The target was ribosome hibernation promoting factor, from a bacterium of the PVC group. Its binding site lay mainly along one helix, where acidic side chains bordered a hydrophobic patch.

Target sequence: MQVSITGRHLNVTDNVKAHVEEKLERCLGVFPRIETIRVILDQEARENVSEVIIQASNHIRVTAKERSENLYDAIDRSIEHAERQMRKERDKVQDHHK

The binder was an antibody Fv, starting as: VH: QVQLQESGPGLVKPSETLSLTCTVSGGFLFKNRILWGWIRQPPGKGLEWIGSISHSGRTFYNPSLKSRVTISVDTSKNQFSLKMNSMTAADTAVYYCAREFAFNLPSPGGPGDASLNYWGQGTLVTVSS VL: QSALTQPPSVSGAPGQRVAISCTGSSANIGAGNVVHWYQQLPRTAPKLLIYGNQFRWSGVPDRFSGSQSGTSASLVITGLQPEDEADYFCQSLDNSLNALVFGTGTKVTVL

Predicted starting complex, target first:
């Protein structure tokens, strides 16, 4: 499983990276079928954007994007949004196999 | 969902060796940040870190306990273990296992800035003759 | 012996603000090592509340906040609720001991 964190128009500090990784671990560590996670952070003027792109087995692809004047809020909401989408995809697969 | 469960004897005689095992279930993403720890809490008192073992098997011990503690991991069984020699009444405590997440990565000389993000329920170990 | 010192107790009425200090040294918090906070309800295991000085663990209400300055850290509870009555521990890395160290613990009482 591969994870990448990319900054556009901002420097991804060690503290930002550690927070992103701990939040990903908490929210997405329960999904064994994830193959890649890409987190793209952007900052322009007063707007911070966090986009989370997940690819998992069985052609599952999840994208969540959130905006905030606070970078950590955008990160948290985007990862939580991606988590909710992953739960929906998991529930579909499990119901289909039942 | 990460779950940890301690197992082992609740009663140990003075001078004997405590042996505890922690069974872990649930997944993780960031191997390089994950450690497995043992913590104890004497009744009515605070928390004391005993030691940790990284996913690669590197151990870190509280200097006050290092001479009598061994932590090991068995990745094939999803288990890690604590042995503590020469038990005394002062070692009576609730013993917890925990999964750690290193906020700053471990250095060659130390365990890093780990949080203990998942805990077992704890097991009381009484040292009595 | 603890490298991190906390007040033994603090109290407040429901809805009030309480703050818990965690005083360290240049060997731990003052070295730039982050502070984590744990809540321990009676007869239960501790659980992570705040990590990396200021980040709330999943499910933690936003009335809990953490901060760090110099050699000290603080946990603040606003809008105090009866269920917040618990023991609270700070924790950091101590570079001189090469060990994880916990604070002395603070009992929060809701009046």

All structures and outcomes here were computed, and none came from an assay. Numbering is sequential along each chain; binder residues carry VH or VL, and unlabelled residues are the target's.

Initially, VH L29 and VH F30 covered the patch around L24, while VH R33 and VH R99 formed salt bridges with E21 and E25. VL met H19, E22, R26 and Y72.

The first mutant, VH G110->R, was predicted to outperform the starting design and became the current lead. Neither side chain at this CDR-H3 position touched the target steadily, so the contacts left the gain unexplained.

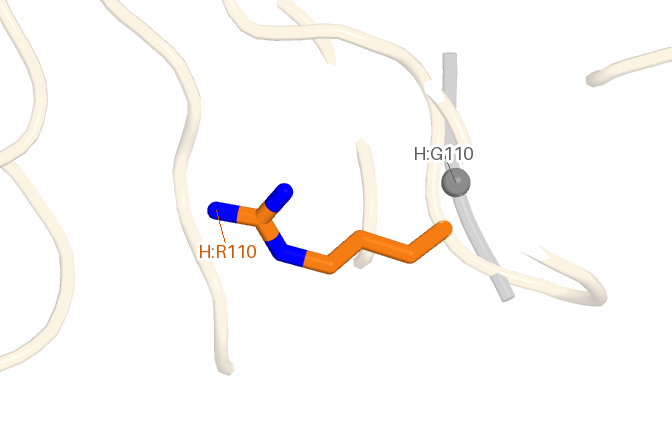
VH G110->R, with no target residue near enough to draw; close-ups show old side chains in gray, new ones in orange and target residues in blue. Dashes in these pictures mark polar contacts in a single prediction; a bond that most other predictions lack is treated as absent in the text.

Against the current lead, VH G27->T/F103->D was computed to be far worse. VH G27 had only grazed E25 and G29, whereas VH F103 had rested on N15 and A18. The mutant could not be placed reliably. Aspartate may have suited that uncharged spot poorly, though either replacement could have been responsible.

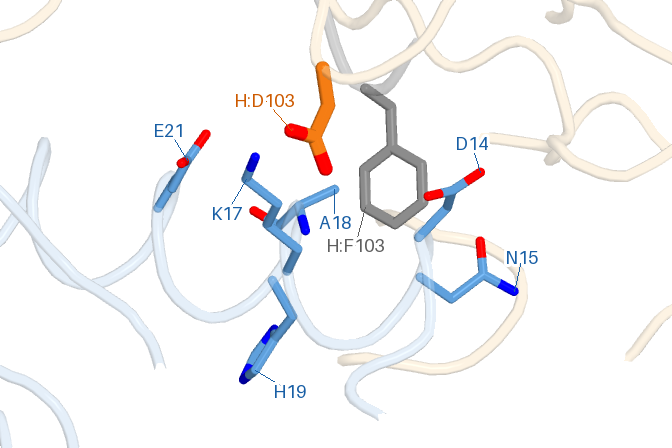
VH F103->D, laid onto the earlier design's pose near N15, A18 and E21.

Given VH F103->H/VL Y51->D, the model expected greatly diminished binding and settled on no dependable arrangement. VL Y51, a framework residue, had hydrogen-bonded to H19 and E22. Aspartate there might have repelled E22, while histidine offered A18 a more polar ring.

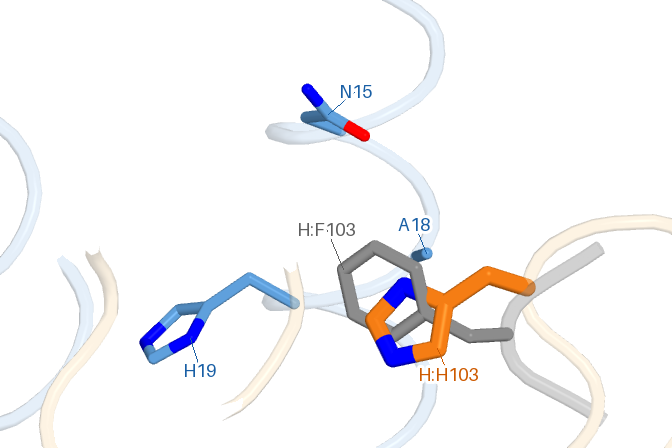
VH F103->H beside N15, A18 and H19.

For VH F28->S/VL F55->T, the prediction was a large setback. VH F28 had brushed E25 and G29, and VL F55 had lain against H19 and Y72. With both rings gone, the complex became uncertain, perhaps through lost packing or altered loops.

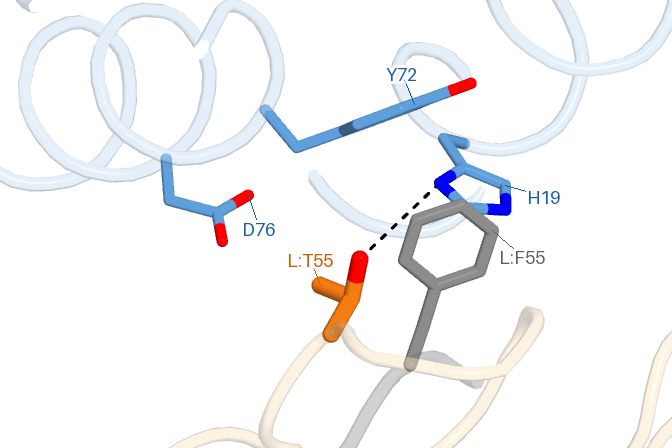
VL F55->T with H19, Y72 and D76.

VL S58->G/L100->E yielded a binder predicted to grip more firmly, and both replacements were kept. VL S58 had leaned on R26 and hydrogen-bonded to it; glycine bonded through its backbone instead. VL position 100 had no lasting contact either way. Elsewhere, E22 exchanged a hydrogen bond with VL Y51 for one with VH S115, and VH F103 left N15. Neither replacement could be credited alone.

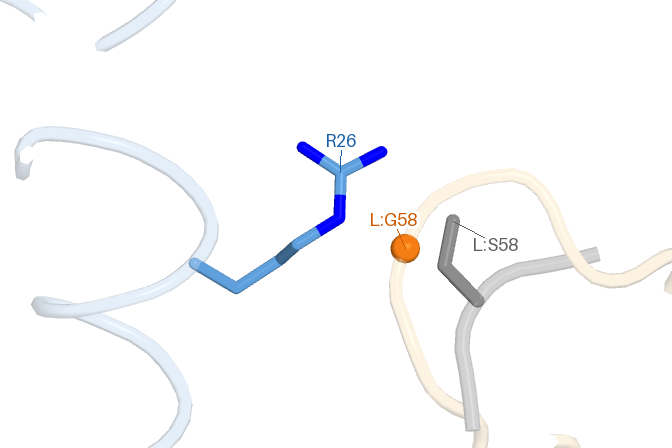
VL S58->G next to R26.

With VH F101->Y/F103->M applied, binding was expected to weaken sharply. VH F101 had nestled among E21, E22 and E25, and VH F103 against A18. No trustworthy structure emerged. Possibly the added hydroxyl crowded the glutamates, or flexible methionine substituted poorly for a flat ring.

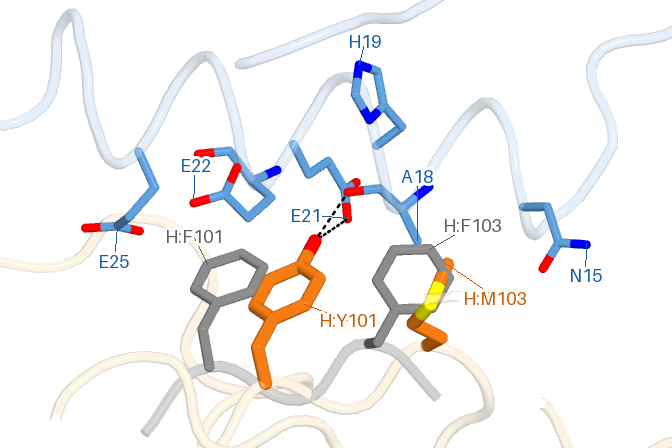
VH F101->Y/F103->M along A18, E21, E22 and E25.

On assessment, VH H55->Y/T59->A/N104->T outperformed the current lead in the model and took its place. None of these CDR-H2 and CDR-H3 positions held a steady contact before or after. VH F103 regained N15, suggesting an indirect effect on loop shape.

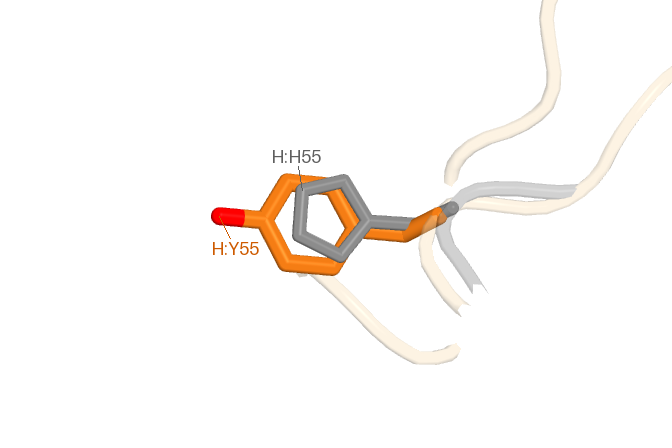
VH H55->Y, with no target residue close enough to show.

VH F30->L came out about equivalent in predicted binding and was not adopted. Leucine kept the packing against V3 and E21 and the backbone hydrogen bond to E25, but lost the ring's packing against L24 and E25. The bond from VL G58 to R26 also disappeared. Apparently a smaller hydrophobic residue could suffice here.

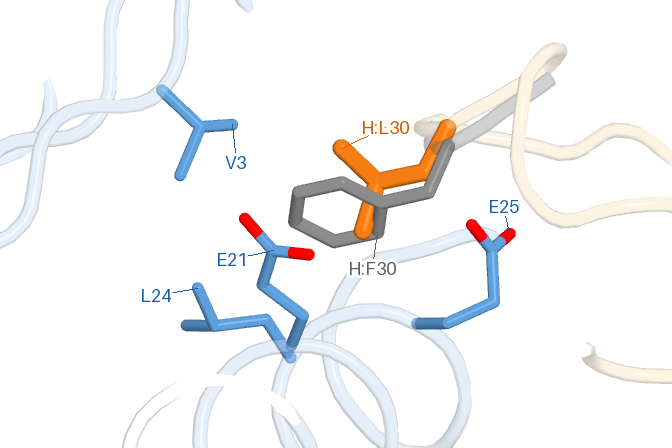
VH F30->L among V3, E21, L24 and E25.

Given VH L29->F/VH F30->I/VL G58->S/VL N95->S, the model expected much poorer binding. VH F29 reached V3 and I37 but gave up L28, and VH I30 lost L24. VL S58 again lay against R26, while VL position 95 stayed out of contact. VH F101 also slipped off E25, so reshaping CDR-H1 may have disturbed the wider fit.

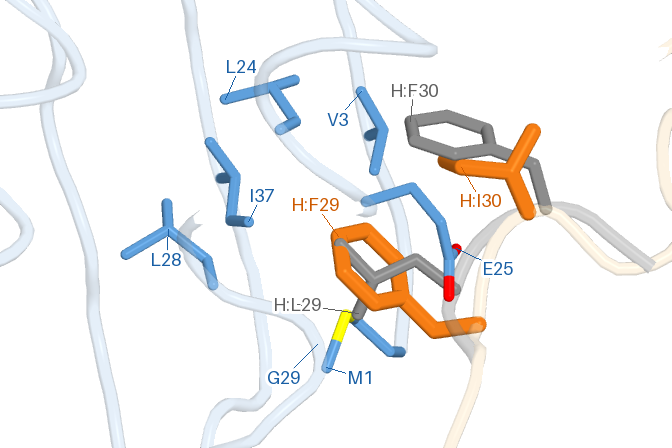
VH L29->F/F30->I facing M1, V3, L24, L28 and I37.

The verdict on VL Y51->F was a major predicted setback. The ring still met E22, but without its hydroxyl it lost both the hydrogen bond and the packing with H19. VL G58 also let go of R26, but that loss had been tolerated earlier, making H19 the likelier explanation.

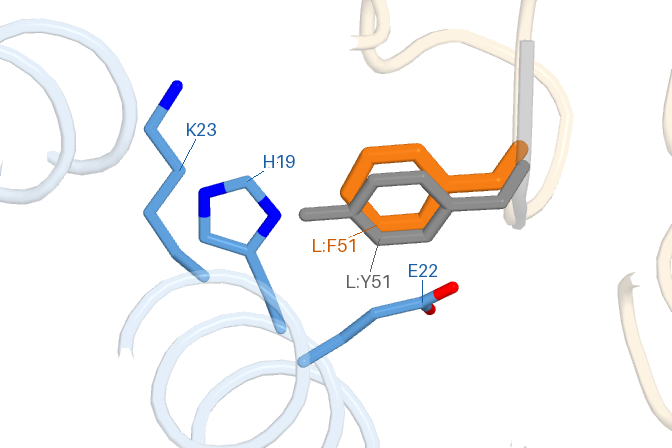
VL Y51->F near H19, E22 and K23.

VH R99->E/VL Y51->R/VL G58->N gave a binder modelled to hold far less firmly. VH E99 forfeited the salt bridge to E25. VL R51 still bonded to H19 and formed a salt bridge with E22, but brought positive charge close to R26. VL N58 touched R26 without glycine's backbone bond. The new charge pair seemingly could not offset these costs.

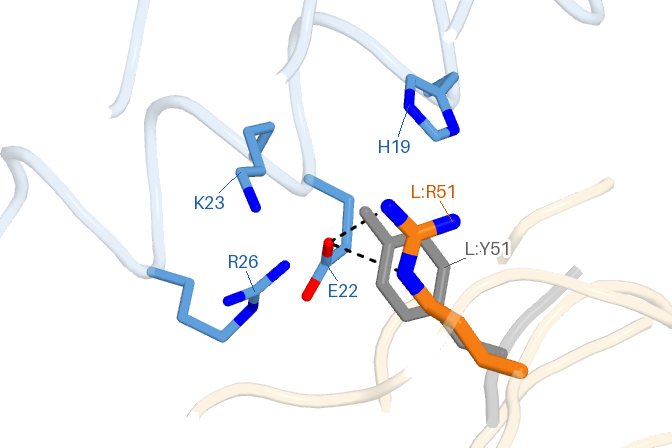
VL Y51->R with H19, E22, K23 and R26.

When VL F55->Y was applied, binding was predicted to weaken. Tyrosine preserved the packing against H19 and Y72 and even added a hydrogen bond to Y72, while VL G58 lost its bond to R26. The contacts offered no clear reason; perhaps taking the hydroxyl out of water cost more than its bond returned.

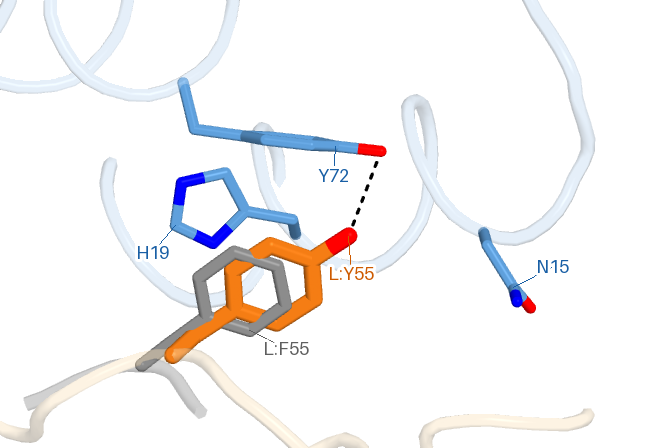
VL F55->Y beside N15, H19 and Y72.

VH F101->Y/F103->L was predicted to underperform the current lead by a wide margin. The phenylalanines had covered the helix from N15 to E25, and their successors could not be positioned with confidence. Tyrosine at VH 101 was again a suspect, but had not been tested alone.

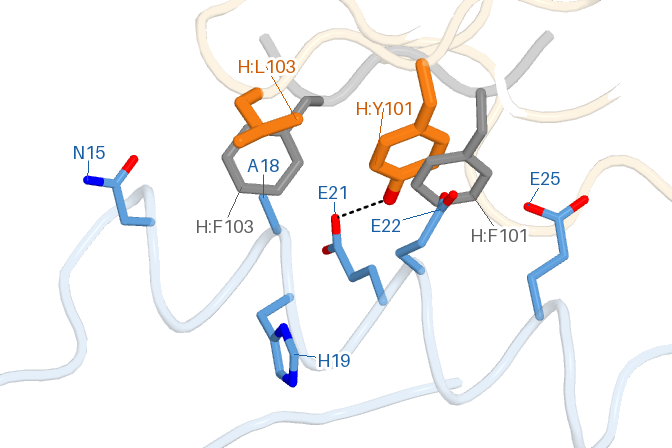
VH F101->Y/F103->L near N15, A18, E21, E22 and E25.

Set against the current lead, VH W36->F/R58->N/F60->Y/E100->L was computed to be better, and all four were carried forward. None engaged the target steadily before or after, leaving no direct explanation. Leucine at VH 100 might have supported its contacting neighbours, VH R99 and VH F101.

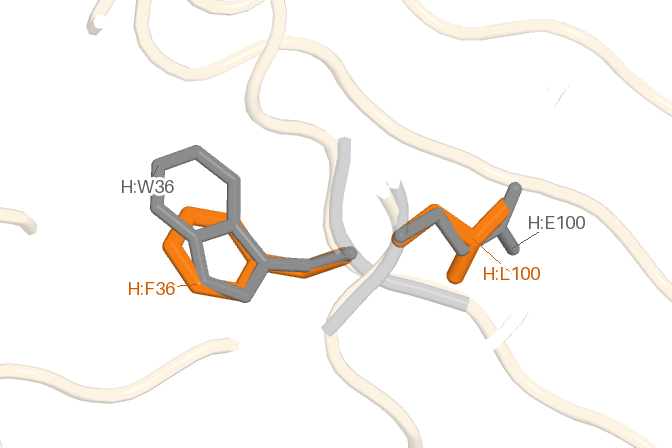
VH W36->F/E100->L, with no target residue within drawing range.

Given VH R33->V/VH F103->S/VL Y51->R, the model expected severely diminished binding. Valine abandoned the salt bridge to E21, and serine merely skimmed A18 where the ring had covered N15 and A18. VL R51 kept the H19 bond and paired with E22, apparently without compensating.

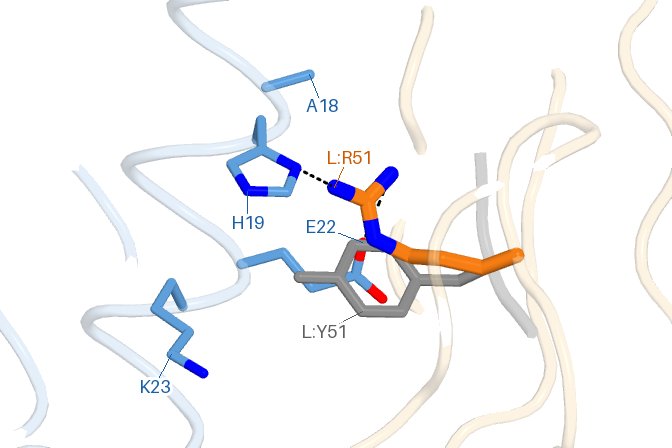
VL Y51->R among A18, H19, E22 and K23.

VL F55->V amounted to a large predicted setback. Valine hardly reached H19 and lost Y72, while VH S115 and VH N117 lost their hydrogen bonds to E22. Despite new contacts elsewhere, a short branched side chain seemed unable to replace the ring.

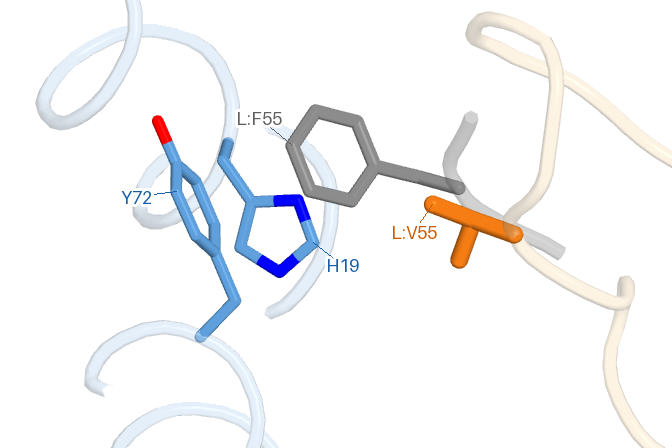
VL F55->V with H19 and Y72.

VH L29->W yielded a binder predicted to grip less firmly. Tryptophan retained leucine's contacts and added I37, but VH F30 lost L24 and its backbone bond to E25, and VH F101 came off E25. The extra bulk probably displaced its neighbours.

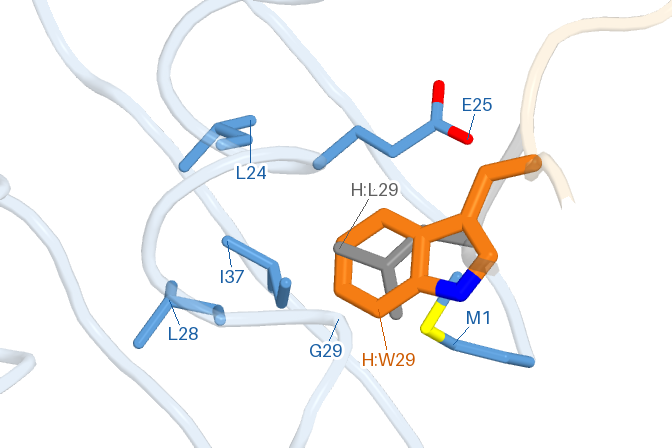
VH L29->W against M1, L24, E25, L28, G29 and I37.

The best design, predicted to be far better than the start, thus carried VH W36->F/H55->Y/R58->N/T59->A/F60->Y/E100->L/N104->T/G110->R and VL S58->G/L100->E.

Final sequence: VH: QVQLQESGPGLVKPSETLSLTCTVSGGFLFKNRILFGWIRQPPGKGLEWIGSISYSGNAYYNPSLKSRVTISVDTSKNQFSLKMNSMTAADTAVYYCARLFAFTLPSPGRPGDASLNYWGQGTLVTVSS VL: QSALTQPPSVSGAPGQRVAISCTGSSANIGAGNVVHWYQQLPRTAPKLLIYGNQFRWGGVPDRFSGSQSGTSASLVITGLQPEDEADYFCQSLDNSLNAEVFGTGTKVTVL

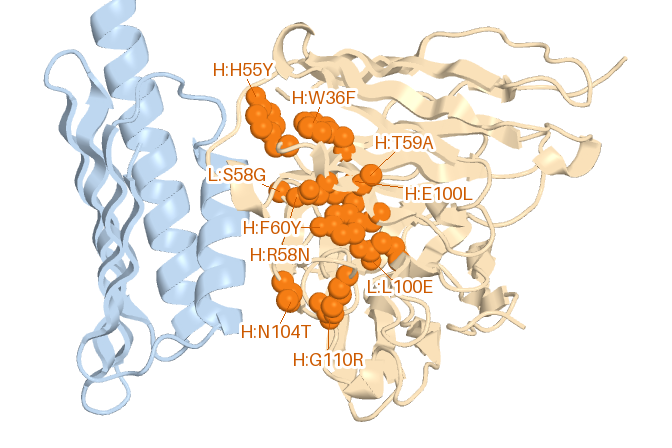
The final complex, with the target pale blue, the binder pale orange and side chains differing from the start as orange spheres.

So what did this target want? The predictions favored moderate hydrophobic bulk over the L24 patch: leucine at VH 29, and phenylalanine or leucine at VH 30. Along the helix, they favored keeping VH R33 and VH R99 opposite E21 and E25, with phenylalanines at VH 101 and VH 103, though these four were only changed in combinations. Polar VH S115 and VH N117 bonded to E22, and VL W57 lay against R26. Single replacements made the clearest case around H19: tyrosine with its hydroxyl at VL 51, and plain phenylalanine at VL 55.

The predictions disfavored oversizing VH 29, shrinking VL 55, and combinations that broke the original salt bridges or put a charge at VL 51. Modelled gains came mostly from replacements outside the contact surface, with its aromatic and charged core left intact.